Q: The target is a DUF4065 domain-containing protein from a Candidatus Aenigmatarchaeota archaeon, with this sequence: MGGILSINKKVLIYVIKKLRERRSFYGKLQVMKLMFLIDHFDVESKILTKNSFLGNEYIIYHFGPFSFEVSEEYDRIKDEELKNEVKLEEKIKEKVDLIIENFGKFNGWTLQEKCMKMLGISIEEKYKFMGLKISEIVKN

The starting design is a 67-residue minibinder: MSAAELLDLGLRRIVPYLYRALKKGKPGGIYGAEHFLELHKDVEPSPEAKELIRELREALEEVKRRQ

A model of the two together, with the target as the first chain:
């Protein structure tokens, strides 16, 4: 790998490639929610964590948890970069693989519903929480 | 509270978030401010949200001049 890829870009490329291998790549909304779950969901305890595993910051936005940094990096991925093999640190790869195993089969809308349920926010309440940081909502 | 009022409340919270991201030079700040302004260009905001959006646009233009 060319050495200047951010950790986010490496993880995004890895996720997209894994989802394509599984024939379950459904687009940006799906990937954004998977990144949110990588950052904030502990599969073993089945709870959301206040600390962000990769350090991305999320807010409640139009379609649930959203990070402007992750969104920008997603939009900047070029087709030739998706051909590259990406190596992730073992601990990061383990977390990412576990999230994909548990959630990679769902499309973005299903993941949005699951994430909002985990946050305890109904669809009717979404705009009441819009703009709040996930770290301010999650209690551990 | 109506759906329009709830949306405006959310905008009044998101705009200061983006403003702070621009001022701190956070990754995604310029991208986020530009995307937000384009996405909501046809929304008629409350007077309070309108003033916040004006300040965001000014901050965005200042930051872009320094690129």
């Amino acid at each position: 790998m060319g050495g200047i890829l951010s950790i986010n870009k490496k993880v995004l490329i890895y996720v997209i490639k894994k989802l394509r291998e599984r024939r379950s790549f459904y687009g940006k909304l799906q990937v954004m929610k998977l990144m949110f779950l990588i950052d904030h969901f502990d599969v073993e305890s089945k709870i959301l964590t206040k600390n962000s595993f990769l350090g991305n910051e999320y807010i409640i936005y139009h379609f649930g948890p959203f990070s402007f940094e992750v969104s920008e990096e997603y939009d900047r991925i070029k087709d030739e970069e998706l051909k590259n093999e990406v190596k992730l640190e073992e601990k990061i790869k383990e977390k990412v693989d576990l999230i994909i195993e548990n959630f990679g089969k769902f499309n973005g809308w299903t993941l949005q519903e699951k994430c909002m349920k985990m946050l305890g926010i109904s669809i009717e309440e979404k705009y009441k929480f819009m703009g709040l940081k996930i770290s301010e909502i999650v209690k551990n | 509270m109506s759906a329009a009022e709830l949306l405006d409340l959310g905008l009044r919270r998101i705009v200061p978030y983006l403003y702070r991201a621009l001022k701190k030079g956070k990754p995604g700040g310029i991208y986020g401010a530009e995307h937000f302004l384009e996405l909501h260009k046809d929304v008629e905001p409350s007077p309070e949200a309108k003033e916040l959006i004006r300040e965001l646009r000014e901050a965005l233009e200042e930051v872009k001049r320094r690129q």

What is the site like?

A: It spans target helices and loops, where I59, Y61, F68, Y127 and M130 offer nonpolar surface among polar residues such as E57, H62, E69, D75 and K128. All structures and outcomes here are predictions, not measurements.

Q: The start is our incumbent, the best design so far, and each candidate builds on the current incumbent. The first has the replacements L7M, L18A and L39S. Binder L18 rests on target F68, while L7 grazes H62, Y127 and M130, and L39 grazes Y61 and H62. Should it keep, gain or lose binding?

A: It is predicted to lose heavily, and no reliable pose emerges. Shortening two leucines may remove useful nonpolar surface.

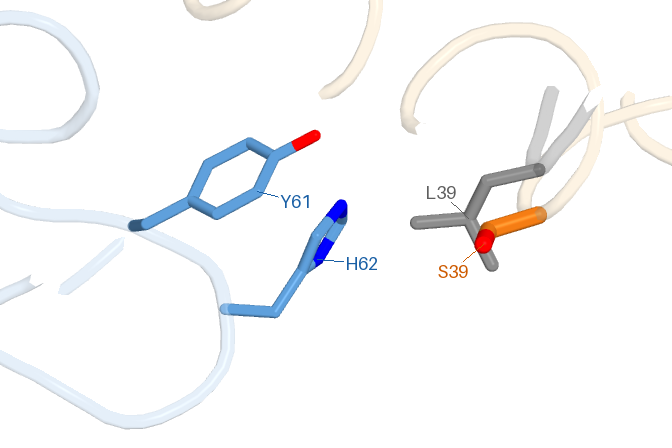
L39S, overlaid on the incumbent's pose near target Y61 and H62, with the old side chain gray, the new one orange and target residues blue. Throughout, dashed lines are the polar contacts of just the one model drawn; the text goes by what most predictions agree on, which may be fewer bonds.

Q: Binder L6, in helix 1, lies against target Y127, and P27, in a loop, against target E69. Summarise the consequence of L6A with P27L.

A: Much reduced predicted binding, with no dependable placement. Losing proline could loosen the loop, though the smaller residue at position 6 may also matter.

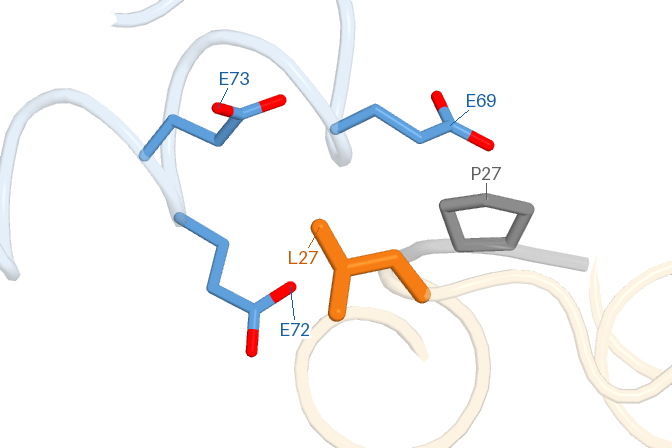
P27L beside target E69, E72 and E73.

Q: Next come L6Y, R13N and I14E. Binder R13 hydrogen-bonds to the target backbone at K128 and M130 and leans on G131 and L132, while I14 contacts target Y61, M130 and G131. Where does this land relative to the incumbent?

A: Far below it in the predictions, with an uncertain pose. Asparagine probably lacks arginine's reach, and glutamate brings charge to a largely nonpolar patch.

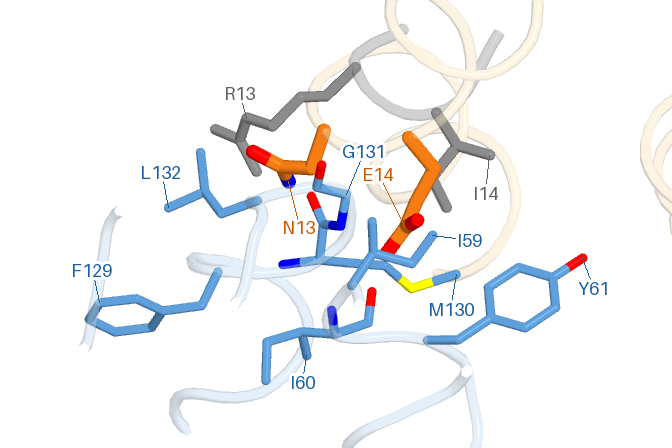
I14E and R13N, overlaid on the incumbent's pose near target I59, Y61, M130 and G131.

Q: Binder G28, in the loop, brushes target F68, E69 and E72. Is G28R, paired with L6V beside target Y127, harmful or helpful?

A: Very harmful, as modelled. V6 still meets Y127, R28 forms salt bridges with target E57 and E69, and binder L39 gains Y61, but P27 loses E69. The arginine may displace the loop at a cost that charge pairing cannot repay.

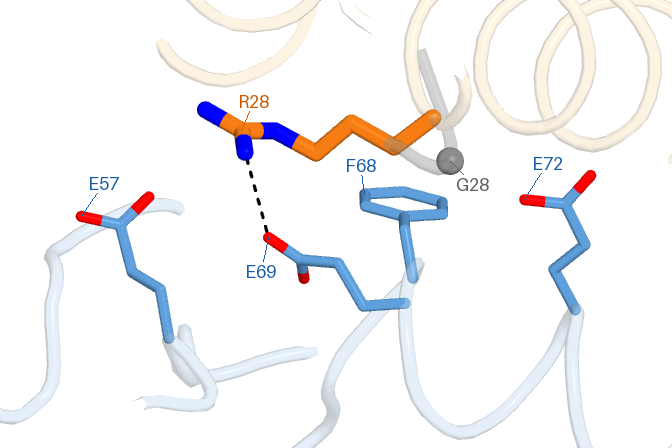
G28R among target E57, F68, E69 and E72.

Q: Take R13F, G28L and F36Y, which change the backbone-binding arginine, the loop glycine and a helix 2 residue skimming target Y61. Is binding up, down or flat?

A: Predicted binding is sharply down, and the binder cannot be placed reliably. Phenylalanine cannot supply arginine's side-chain hydrogen bonds, which is one plausible cause.

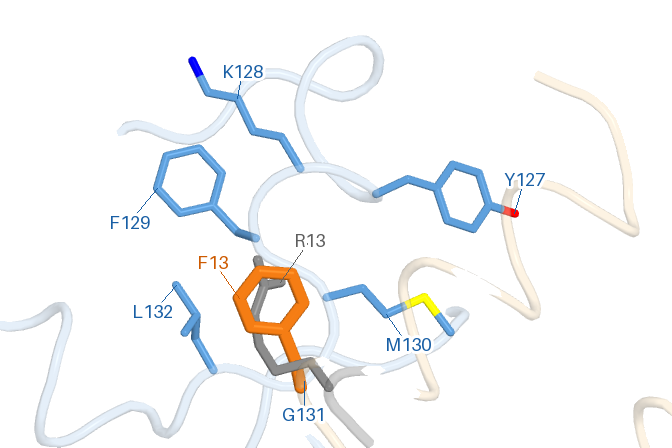
R13F, overlaid on the incumbent's pose beside target Y127 through L132.

Q: Is complex formation favoured or disfavoured by R13E and F36Y, at those same contacts but with G28 retained?

A: Strongly disfavoured in the prediction, again without a trustworthy pose. Arginine probably donates hydrogen bonds to the target's backbone carbonyls, which glutamate cannot do.

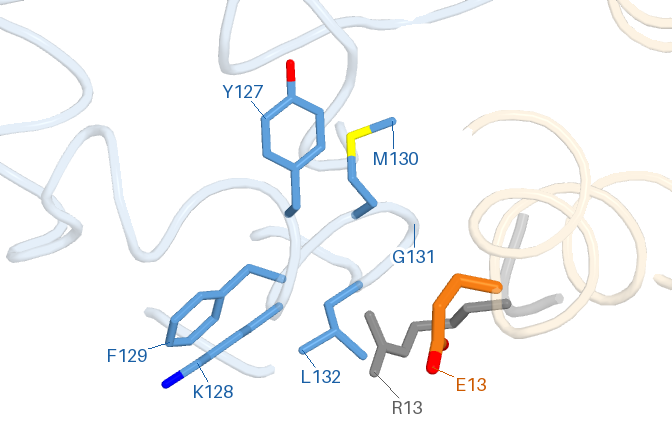
R13E beside target K128, M130, G131 and L132.

Q: L6F and R13Y put aromatic rings at the positions touching target Y127 and the backbone around M130. Should this candidate keep, gain or lose binding?

A: It is expected to lose binding. F6 meets target H62 instead of Y127, and Y13 rests on M130 without the backbone bonds. Binder L9 picks up Y127, but H40 loses its hydrogen bond to H62, and K26 approaches the like-charged target K133. The new packing apparently fails to make up for the lost bonds.

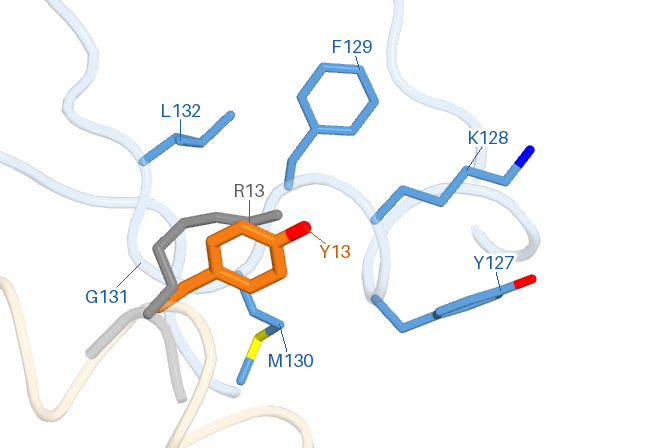
R13Y alongside target Y127 through L132.

Q: Summarise the consequence of I14V, K24E and G25N. Binder I14 sits on target Y61, M130 and G131, while K24 and G25, where helix 1 becomes loop, make no lasting target contact.

A: Greatly enhanced predicted binding, so this becomes the incumbent and all three replacements carry forward. V14 contacts target I59, Y61 and M130, while binder L6 eases away from Y127. Valine may fit the patch better. E24 and N25 make no steady contact but could influence the loop, so the credit cannot be assigned.

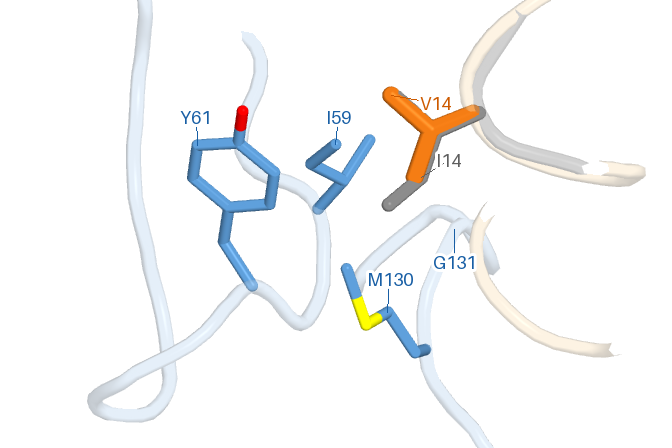
I14V with target I59, Y61, M130 and G131.

Q: Binder Y17 hydrogen-bonds to target E57 and also lies against I59, F68 and K133, while P27 meets target E69. Where does Y17W with P27K land?

A: Far below the incumbent, as computed. K27 keeps E69, and W17 keeps F68 and the E57 bond but loses I59 and K133. Binder V14 trades M130 for F68, and H40 loses its bond to H62. The larger ring may shift the binder's seating, as might the loss of proline.

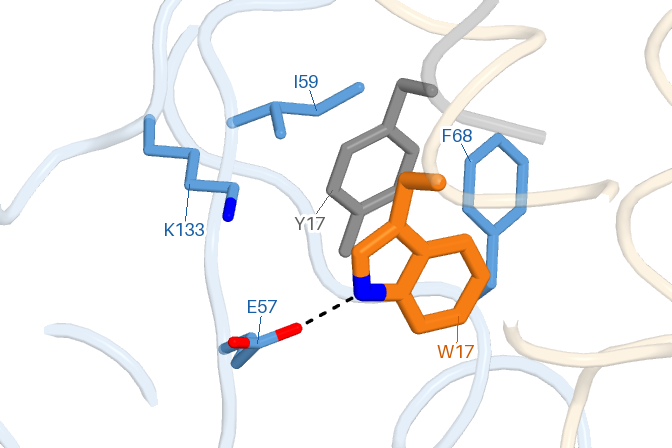
Y17W with target E57, I59, F68 and K133.

Q: Are G28D, G32E and L39Q harmful or helpful? The old contacts are all light: G28 with target F68, E69 and E72, G32 with F68, and L39 with Y61 and H62.

A: They are predicted to be very harmful, leaving no convincing pose. Acidic side chains in place of the glycines could crowd F68 and repel the neighbouring target glutamates.

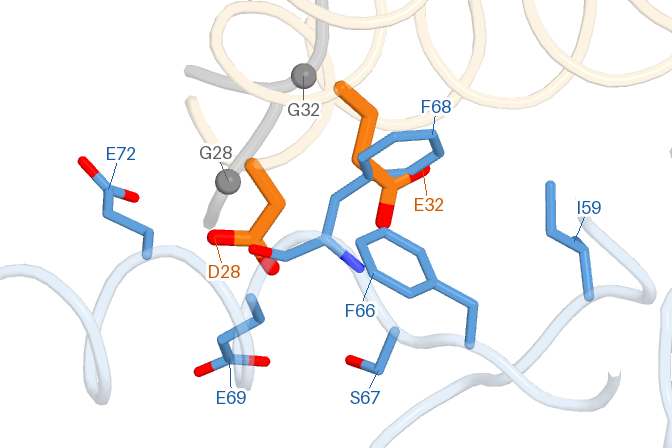
G28D and G32E, overlaid on the incumbent's pose near target F68, E69 and E72.

Q: R13D and P27Y alter the contacts with the target backbone and E69, respectively. Up, down or flat?

A: Far down for modelled binding, with the pose unresolved. Aspartate is short and cannot donate arginine's hydrogen bonds, a likely cost, and the loop may also miss its proline.

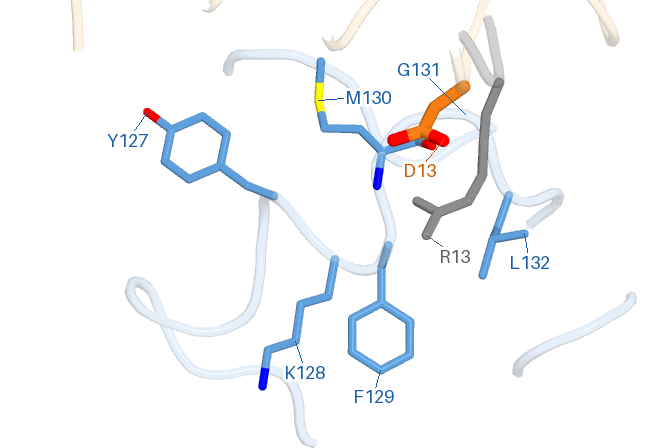
R13D near target K128, M130, G131 and L132.

Q: Binder L6 now only brushes target Y127 and K128, and V15 has no regular target contact. Do L6E and V15A favour or disfavour the complex?

A: They are predicted to favour it, and both pass into the new incumbent. E6 settles against Y127 and K128, while A15 stays out of the interface. Glutamate may suit the nearby lysine's positive charge, but no salt bridge appears, and A15 could contribute indirectly.

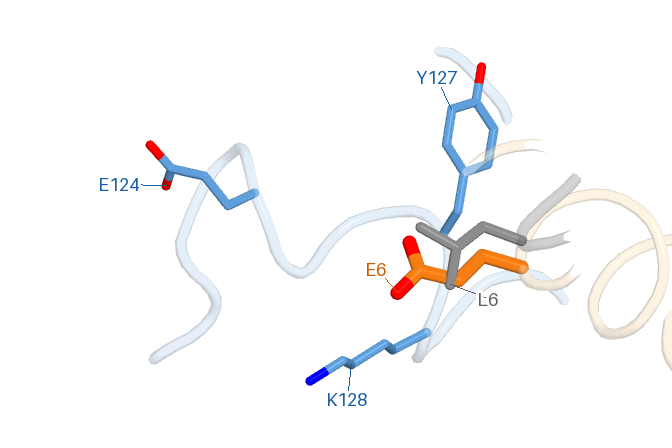
L6E with target E124, Y127 and K128.

Q: Binder K26 by now only grazes target E57, and R54 and V63 in helix 3 lack steady target contacts. Should K26R, R54E and V63A keep, gain or lose binding?

A: A large loss is expected. R26 forms a salt bridge with E57 but sits near the target's positive K133. Binder E6 loses Y127, and L7 loses Y127 and M130. Repulsion may contribute, or the helix 3 replacements, still outside the interface, may unsettle the fold.

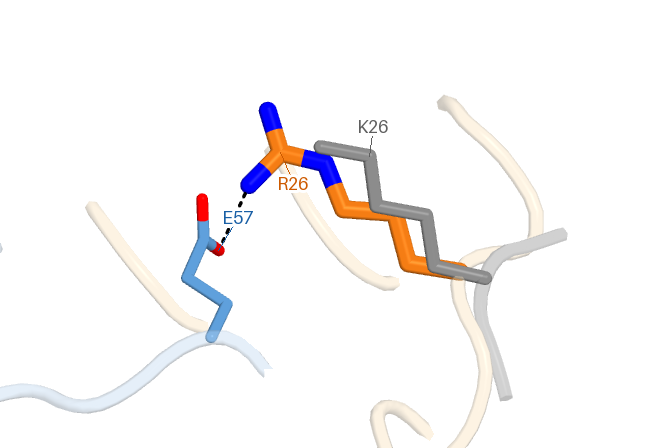
K26R beside target E57.

Q: Summarise the consequence of A3L in helix 1 and I53M in helix 3, where neither old residue consistently touches the target.

A: Essentially unaltered predicted binding, so the incumbent stays. L3 reaches target Y127 and M53 makes no steady contact. Extra packing at this edge seems to add little.

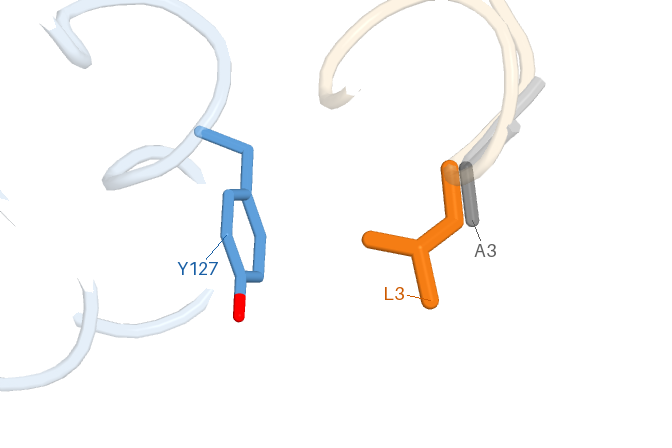
A3L beside target Y127.

Q: Where do E6Q, Y17D and G28S land? Binder E6 touches target Y127 and K128, Y17 spans E57, I59, F68 and K133, and G28 skims F68, E69 and E72.

A: Far below the incumbent, by prediction. Q6 keeps its contacts and S28 hydrogen-bonds to E72, but D17 merely grazes K133, and binder V14 loses I59, Y61 and M130. Removing the ring and placing an acid near E57 probably undermines this central packing.

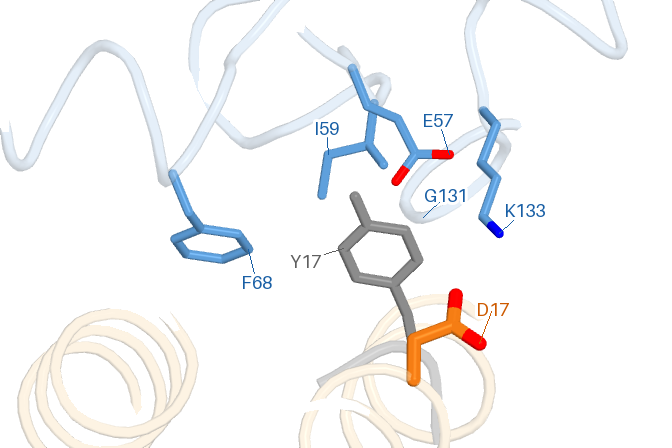
Y17D with target E57, I59, F68, G131 and K133.

Q: Binder G10 lightly touches target M130, and L18 rests on target F68. Is G10R with L18Y harmful or helpful?

A: Very harmful in the model, which finds no reliable pose. Both replacements add bulk to the contact face of helix 1 and may prevent a close approach, though there are no contacts to confirm this.

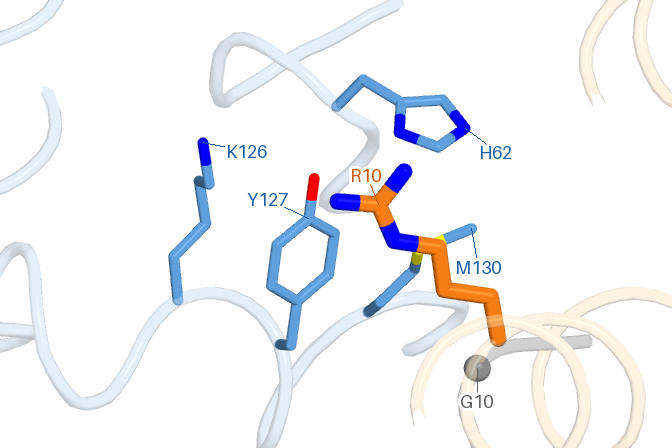
G10R, overlaid on the incumbent's pose near target H62, K126, Y127 and M130.

Q: Which design is best overall?

A: The one carrying L6E, I14V, V15A, K24E and G25N. It is predicted to be far better than the start, and its interface is modelled with confidence.

Its sequence is: MSAAEELDLGLRRVAPYLYRALKENKPGGIYGAEHFLELHKDVEPSPEAKELIRELREALEEVKRRQ

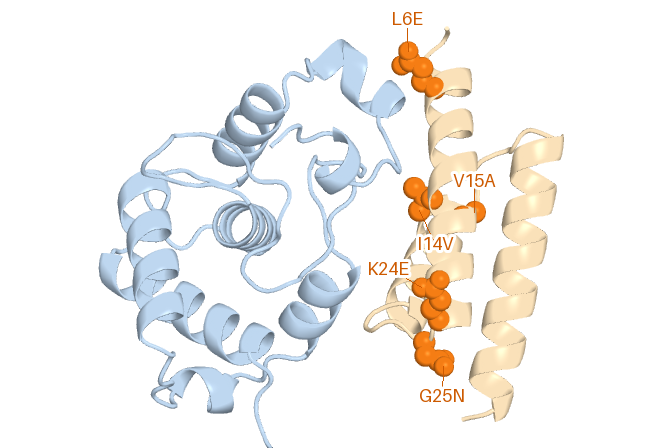
The final complex, with the target pale blue, the binder pale orange and side chains that differ from the start as orange spheres.

Q: What does this target want from a binder?

A: Along binder helix 1, the predictions favour arginine at 13 to bond with the target backbone, a compact nonpolar residue at 14 against I59, Y61 and M130, and tyrosine at 17 to combine packing with a bond to E57. Leucines at 7 and 18 cover Y127, M130 and F68, and glutamate fits at 6. On helix 2, Y31 hydrogen-bonds to target K28, S71 and D75, while L39 and H40 engage H62, though no candidate varies Y31 or H40.

The predictions also favour keeping the binder's P27 and its glycines at 10, 28 and 32. They disfavour replacing R13 or Y17, putting charge at 14 and crowding the loop, even when a salt bridge results. Because every candidate combines replacements, these preferences for individual positions remain inferences.